# Mutations in a nanobody designed against a SiaC family protein

The target was a SiaC family regulatory phosphoprotein domain-containing protein from Bacteroidota.

Target sequence: MTENLIIEGSGKTPTIKLYSETGSVEISGKSIPENSIGFYQPVYSWIDNYAAKPSTKTEIKIQLEYFNTSSSKCLLDIFRKFETIKKAGKSDIEVLWHYEADDEDMMEAGDDYNSLVDLTFRLIKI

Starting nanobody, numbered sequentially: QVQLVESGGGLVQAGGSLRLSCAASGFTSRIKIMAWYRQAPGKQRELVAAIGGFGLTDYADFVKGRFTISRGNAKNTVYLQMNSLSVEDTAVYYCATRTGGVHSESYAYWGQGTQVTVSS

Computed backbone of the complex, before any changes:
Amino acid sequence: MTENLIIEGSGKTPTIKLYSETGSVEISGKSIPENSIGFYQPVYSWIDNYAAKPSTKTEIKIQLEYFNTSSSKCLLDIFRKFETIKKAGKSDIEVLWHYEADDEDMMEAGDDYNSLVDLTFRLIKI
Amino acid sequence: QVQLVESGGGLVQAGGSLRLSCAASGFTSRIKIMAWYRQAPGKQRELVAAIGGFGLTDYADFVKGRFTISRGNAKNTVYLQMNSLSVEDTAVYYCATRTGGVHSESYAYWGQGTQVTVSS
């Protein structure tokens, strides 16, 4: 059984909440870490372990005010790992991509991810 | 008429560089994703690189930093800068684009391809 992963956010790093029993995944705040690959490595490891016995439903909540270029690649890798779980038929996976009404860049970023990976995205205006 | 036209292919020595271009025309909807695929003889077509409307990029592992995908200012042209080319990069390179969501289609439109040949 995969243990939960909770990382409290900072001014440069997002809040991460990963719950294996419910399939609840949350990434929120700002993502401008000094070492994006290093910051997200525990998340990659969690997803790899989760993939062995995932919840039948997985809900991925994304609510980022801002993310830098290196974080954008890390997010793509995260979605690719979940895409593999979906394609194996192990979980129904939905991404809830939140964007503020006046943030067209964040809305378009969600559109890009939706177009690049084979996961169900819902773009949620807040 | 929807068209994707590739250009910039050719013969180049190993270690050399080429820049591919793909011009998209005739689209009534916003082009969301533009991508480069390649196909060597006897092999399946494989993704090389993709770029979205926001500018988010995705690269195949074999690219290893040698290639760069970009979009022109008007966002109806995509480029692939290919550096440090090797014989294994010899293939027909195809431009592809998507105007709908991932869940409805893979890619809706394909170009005719441009040949890249890398000599040793």

All structures and effects described here were computed predictions, not measurements.

## Candidate 1: Ile33 to Leu and Leu56 to Glu

The binder's Ile33, in CDR1, rested against target Ser115 and Leu116. Its Leu56, in CDR2, lay against target Asp112 and Tyr113, with a backbone hydrogen bond to Asp112. Changing both sharply decreased predicted affinity, and the starting design remained the current lead. No reliable binding geometry emerged. Glutamate may have been repelled by Asp112, although the mutations were not separated.

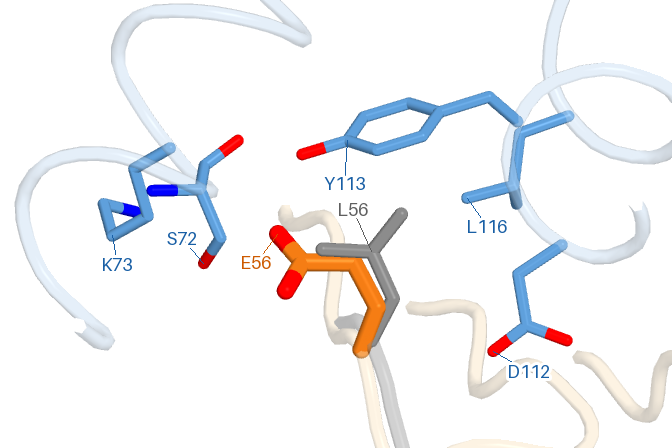
Leu56 to Glu, overlaid on the earlier pose, with the old side chain gray, the new one orange and target residues, including Asp112 and Tyr113, blue. These views use one predicted model apiece and draw its polar contacts as dashes; the discussion ignores those that don't recur across predictions.

## Candidate 2: Phe54 to Leu and Val102 to Thr

Phe54 in CDR2 covered the target's helical residues Asp105, Glu108, Ala109 and Asp112, while Val102 in CDR3 touched target Ser115. The pair underperformed in silico and was dropped. Its placement was uncertain, but leucine may have covered the helix less well than a broad aromatic ring, and the more polar threonine could also have contributed.

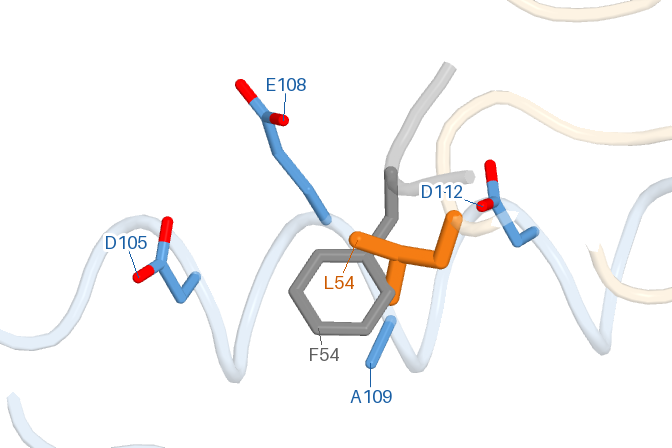
Phe54 to Leu beside target Asp105, Glu108, Ala109 and Asp112.

## Candidate 3: Ile33 to His

Histidine alone replaced the CDR1 isoleucine that met target Ser115 and Leu116. The modelled interaction got weaker, leaving no dependable contacts to inspect. A polar ring was probably a poorer neighbour for the target's leucine than an aliphatic side chain.

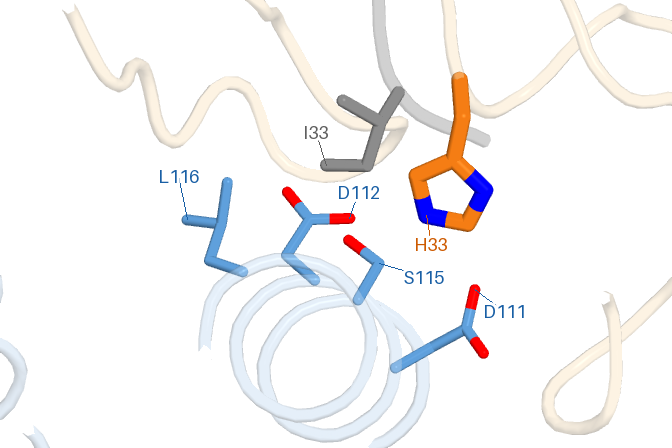
Ile33 to His near target Ser115 and Leu116.

## Candidate 4: Asp58 to Lys

Asp58 in CDR2 touched target Leu76 and formed a salt bridge with target Arg80. The charge reversal came out behind in the prediction. Although the complex could not be modelled with confidence, a likely cause was the exchange of an attraction to Arg80 for a repulsion.

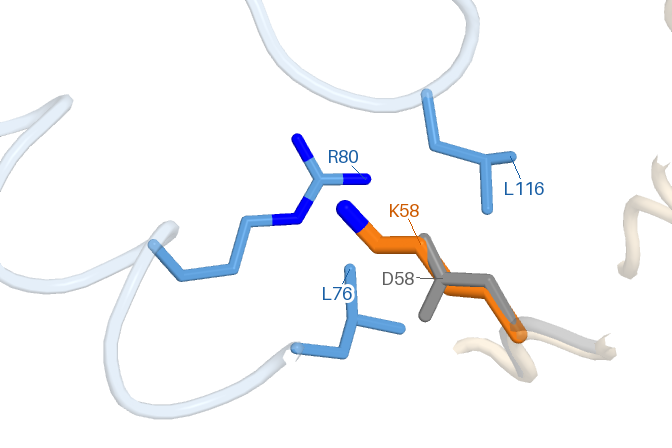
Asp58 to Lys, overlaid on the earlier pose, with target Leu76, Arg80 and Leu116.

## Candidate 5: Gly52 to Asn and Thr57 to Asp

In CDR2, Gly52 grazed target Asp112 and Thr57 grazed target Leu76. Predicted affinity decreased when both were replaced, and the binding mode was unclear. Crowding at position 52 or extra negative charge near an acidic helix might have been responsible.

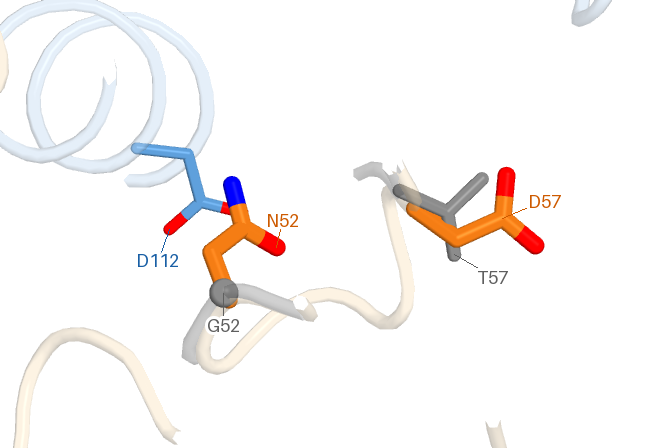
Gly52 to Asn and Thr57 to Asp, overlaid on the earlier pose, with target Asp112.

## Candidate 6: Leu56 to Ile

The binder's Leu56, which contacted target Asp112 and Tyr113, was exchanged for its isomer. This candidate far outperformed the start in silico and became the current lead.

Ile56 kept those contacts and the backbone hydrogen bond, and also reached target Leu116, while binder Phe54 stopped packing against Asp112. Isoleucine branches closer to the backbone than leucine does, which may have fitted this surface better or steadied the loop.

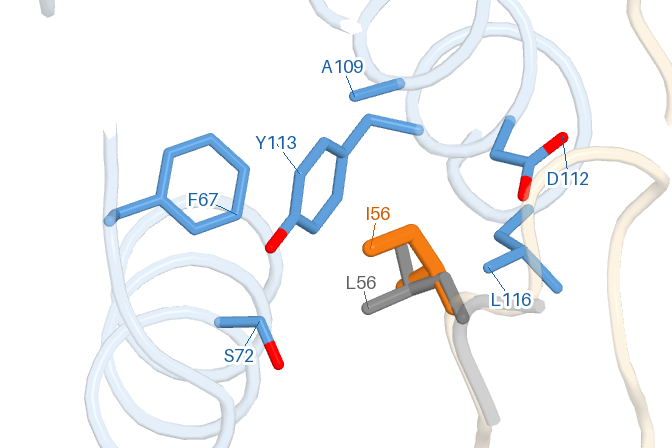
Leu56 to Ile among target Phe67, Asp112, Tyr113 and Leu116.

## Candidate 7: Ala50 to Phe and Arg98 to Ser

Ala50 in CDR2 only just reached target Leu116, and Arg98 in CDR3 hydrogen-bonded to the backbone of target Ser115. The modelled interaction got much weaker.

Phe50 now pressed against Leu116, binder Ile33 lost its contact there, and Ser98 had no lasting target partner. The bulky ring may have displaced Ile33, though neither mutation was tested alone. Gains elsewhere, including a salt bridge from binder Arg30 to target Glu108, did not compensate.

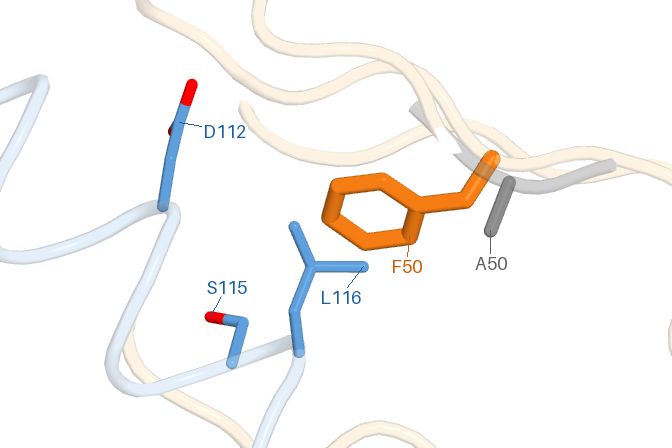
Ala50 to Phe with target Asp112, Ser115 and Leu116.

## Candidate 8: Ile33 to Leu and Gly55 to Ile

The binder's Ile33 sat against target Ser115 and Leu116, and its Gly55 backbone bonded to target Asp112. This combination came out far behind in the prediction, without a trustworthy pose. Altered branching at position 33, strain from replacing a flexible glycine, or both could have been the cause.

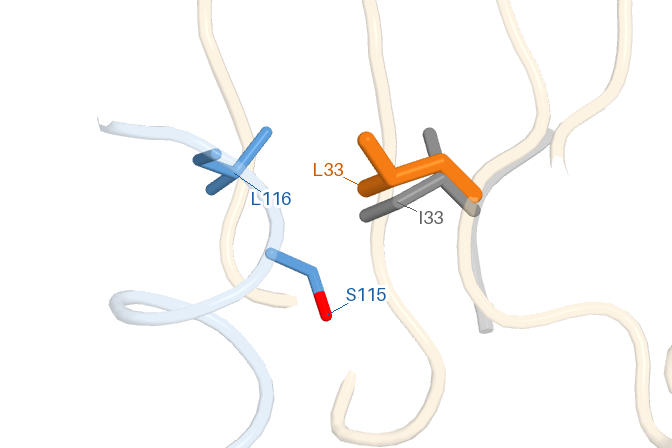
Ile33 to Leu beside target Ser115 and Leu116.

## Candidate 9: Gly53 to Arg

Gly53 in CDR2 also hydrogen-bonded to target Asp112 through its backbone. With arginine there, predicted affinity was essentially unchanged, and the current lead was retained.

The bond survived, which suggested room for a long side chain. Binder Val102 gained contacts with target Val117 and Asp118, and binder His103 bonded to target Asn114, without evident benefit.

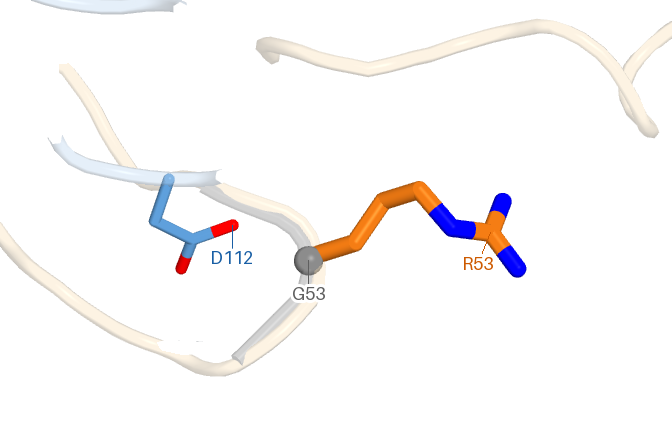
Gly53 to Arg next to target Asp112.

## Candidate 10: Gly55 to Tyr

Tyrosine replaced binder Gly55, another backbone partner of target Asp112. The candidate underperformed in silico. The hydrogen bond persisted and binder Val102 gained contacts with target Val117 and Asp118, so the contacts did not explain the decline. The loop may have preferred a conformation more accessible to glycine.

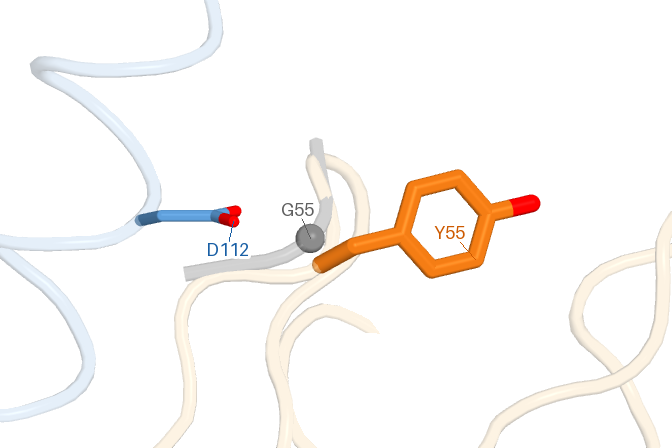
Gly55 to Tyr next to target Asp112.

## Candidate 11: Ile56 to Leu and Val102 to Ile

In the current lead, Ile56 met target Asp112, Tyr113 and Leu116, while Val102 merely brushed target Asn114. Predicted affinity decreased steeply with the two mutations.

Leu56 touched the same three residues, and Ile102 reached target Ser115, Leu116 and Val117. Given candidate 6, the return to leucine was the likelier cause, implying that shape at position 56 mattered beyond which neighbours it touched.

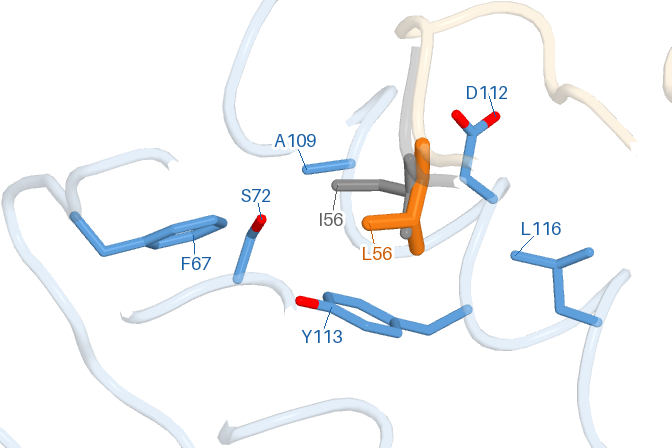
Ile56 to Leu among target Phe67, Asp112, Tyr113 and Leu116.

## Candidate 12: Gly53 to Pro and Val102 to Leu

Binder Gly53 supplied a backbone bond to target Asp112, and binder Val102 lightly touched target Asn114. The modelled interaction became far weaker, and no convincing arrangement was found. Proline lacks an amide hydrogen and restricts the backbone, making it a plausible but unproven cause.

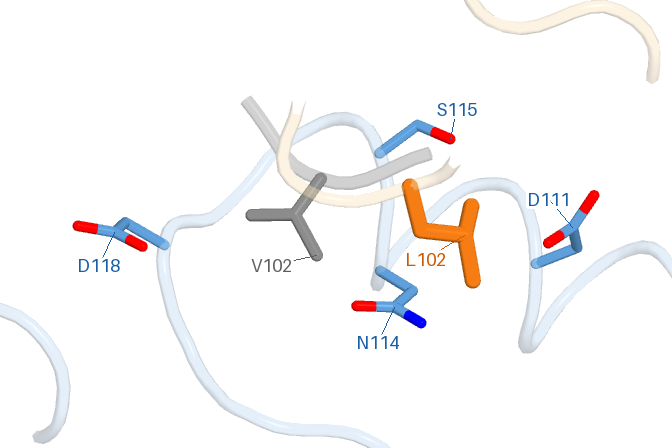
Val102 to Leu near target Asn114, Ser115 and Asp118.

## Candidate 13: Ile33 to Tyr and Ile56 to Met

Both binder isoleucines contacted target Leu116, with Ile33 also on Ser115 and Ile56 on Asp112 and Tyr113. Their replacement left the candidate far behind in the prediction, with its position unresolved. A large ring and a flexible chain perhaps could not reproduce the compact fit of two branched residues.

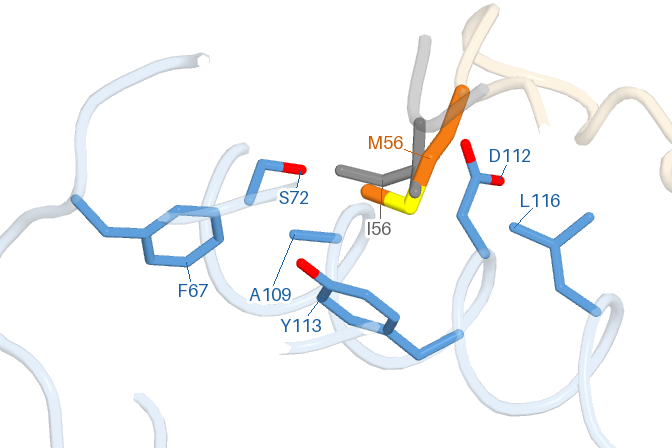
Ile56 to Met among target Phe67, Asp112, Tyr113 and Leu116.

## Candidate 14: Arg98 to Tyr and Val102 to Leu

Within CDR3, Arg98 bonded to the backbone of target Ser115, and Val102 skimmed target Asn114. Predicted affinity increased, and both mutations joined Ile56 in the current lead.

Tyr98 made no persistent target contact, but Leu102 formed a backbone-to-backbone hydrogen bond with Ser115. The pair may have settled the loop into a better position, in which the arginine's bond was dispensable.

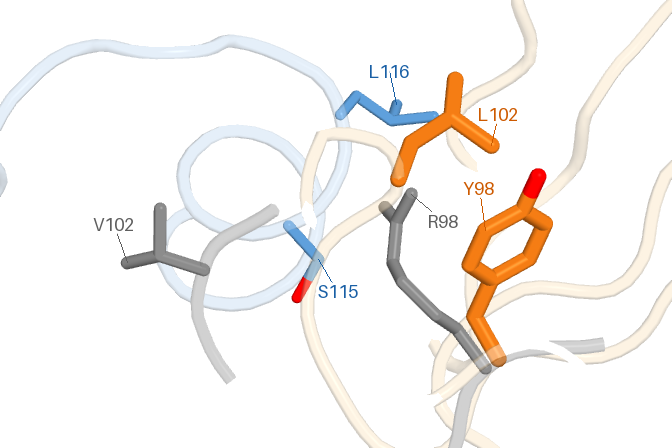
Arg98 to Tyr and Val102 to Leu near target Ser115 and Leu116, with the old binder overlaid on the new pose.

## Candidate 15: Gly52 to Thr and Gly53 to Arg

Both CDR2 glycines faced target Asp112, Gly52 with a marginal contact and Gly53 with a backbone bond. The candidate heavily underperformed the current lead in silico.

Thr52 hydrogen-bonded to Asp112 and touched target Leu116. However, binder positions 53, 55 and 56 lost their backbone bonds to Asp112, and binder Ile33 lost Leu116. Since Arg53 alone had been tolerated earlier, threonine probably pushed the loop out of place.

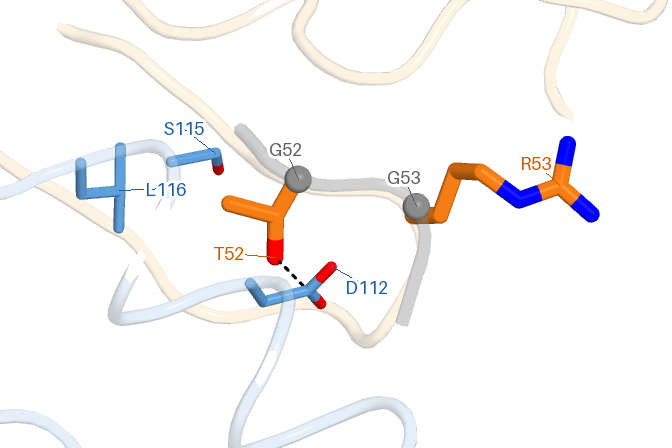
Gly52 to Thr and Gly53 to Arg with target Asp112, Ser115 and Leu116.

## Candidate 16: Gly52 to Arg and Gly100 to Leu

Gly52 in CDR2 and Gly100 in CDR3 made only faint contact with target Asp112 and Ser115, respectively. Enlarging both greatly weakened the modelled interaction, and no reliable pose remained. Either glycine may have occupied a space too tight for a large side chain.

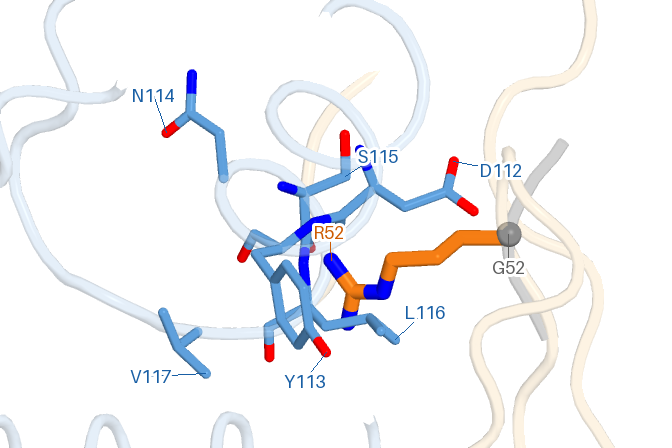
Gly52 to Arg, overlaid on the earlier pose, with target residues Asp112 through Val117.

## Candidate 17: Gly53 to Arg and Leu102 to Ile

The backbones of binder Gly53 and Leu102 bonded to target Asp112 and Ser115, respectively. This candidate came out ahead in the prediction and became the current lead.

Both bonds remained, and Ile102 added contact with target Leu116. Binder His103 gained hydrogen bonds to target Glu83 and the Leu116 backbone, and rested against target Val117. Arg53 had been neutral earlier, so a better-seated CDR3 was a reasonable explanation, though Ile102 was not tested alone.

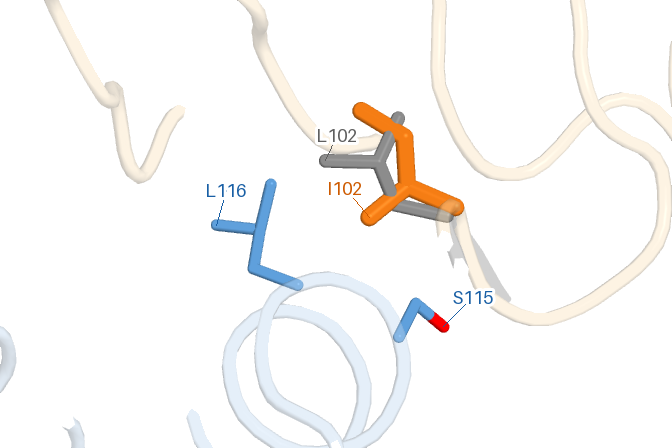
Leu102 to Ile beside target Ser115 and Leu116.

## Candidate 18: Ala50 to Val and Asp58 to Met

Binder Ala50 scarcely reached target Leu116, while binder Asp58 touched target Leu76 and paired with target Arg80. Predicted affinity decreased, and neither mutation was kept.

Val50 contacted Leu116, and Met58 lay against Leu76 and Arg80 without a salt bridge. Binder Ile56 also lost contact with target Phe67, and binder His103 lost its bond to target Glu83. The added hydrophobic contact apparently could not offset these losses.

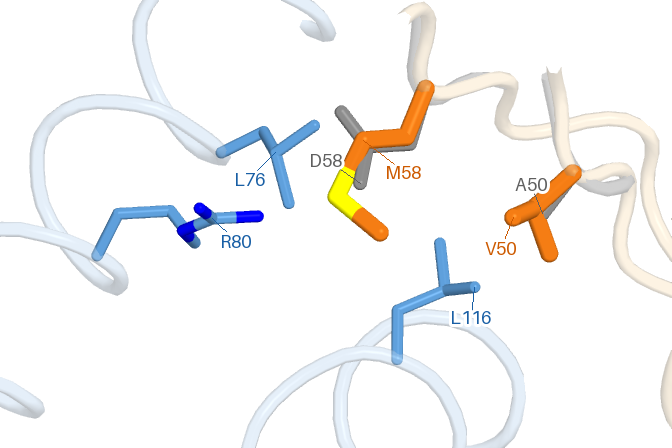
Ala50 to Val and Asp58 to Met with target Leu76, Arg80 and Leu116.

## The final design: Gly53 to Arg, Leu56 to Ile, Arg98 to Tyr and Val102 to Ile

Candidate 17 was the best overall. It far outperformed the start in silico, and its interface was predicted with confidence.

Final sequence: QVQLVESGGGLVQAGGSLRLSCAASGFTSRIKIMAWYRQAPGKQRELVAAIGRFGITDYADFVKGRFTISRGNAKNTVYLQMNSLSVEDTAVYYCATYTGGIHSESYAYWGQGTQVTVSS

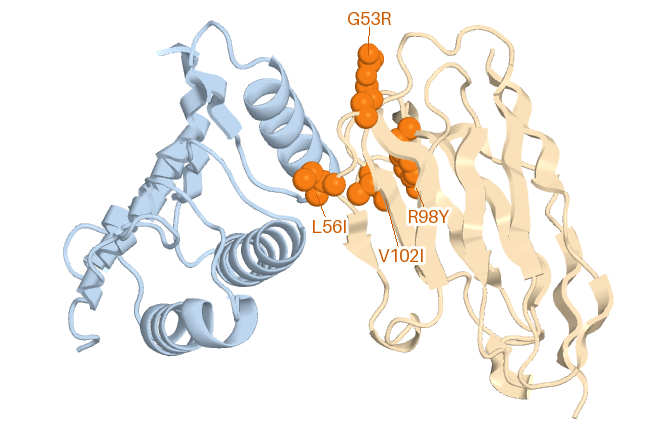
The final complex, with the target pale blue, the binder pale orange and side chains that differ from the start as orange spheres.

## What the predictions favored

The predictions favored a CDR2 loop whose backbone, at binder positions 53 to 56, hydrogen-bonded to target Asp112. Glycine was preferred at 52 and 55, whereas 53 accepted arginine. Around this anchor, the best design kept aromatic Phe54 on the target helix and acidic Asp58 opposite target Arg80. Binder Lys32 paired with target Asp111 but was never varied.

Target Leu116 was best served by compact, branched hydrophobic side chains, with isoleucine at binder positions 33, 56 and 102. The evidence was clearest at 56. In CDR3, the favored arrangement also included a backbone bond from position 102 to target Ser115 and hydrogen bonds from His103.

The predictions argued against histidine at binder position 33, tyrosine at 55, leucine at 56 and positive charge at 58. Larger residues at 50 or 52, proline at 53 and glutamate at 56 also looked worth avoiding, although they appeared only in paired mutations. Extra contacts tended not to help when they came at the cost of the existing hold on target Asp112, Leu116 or Arg80.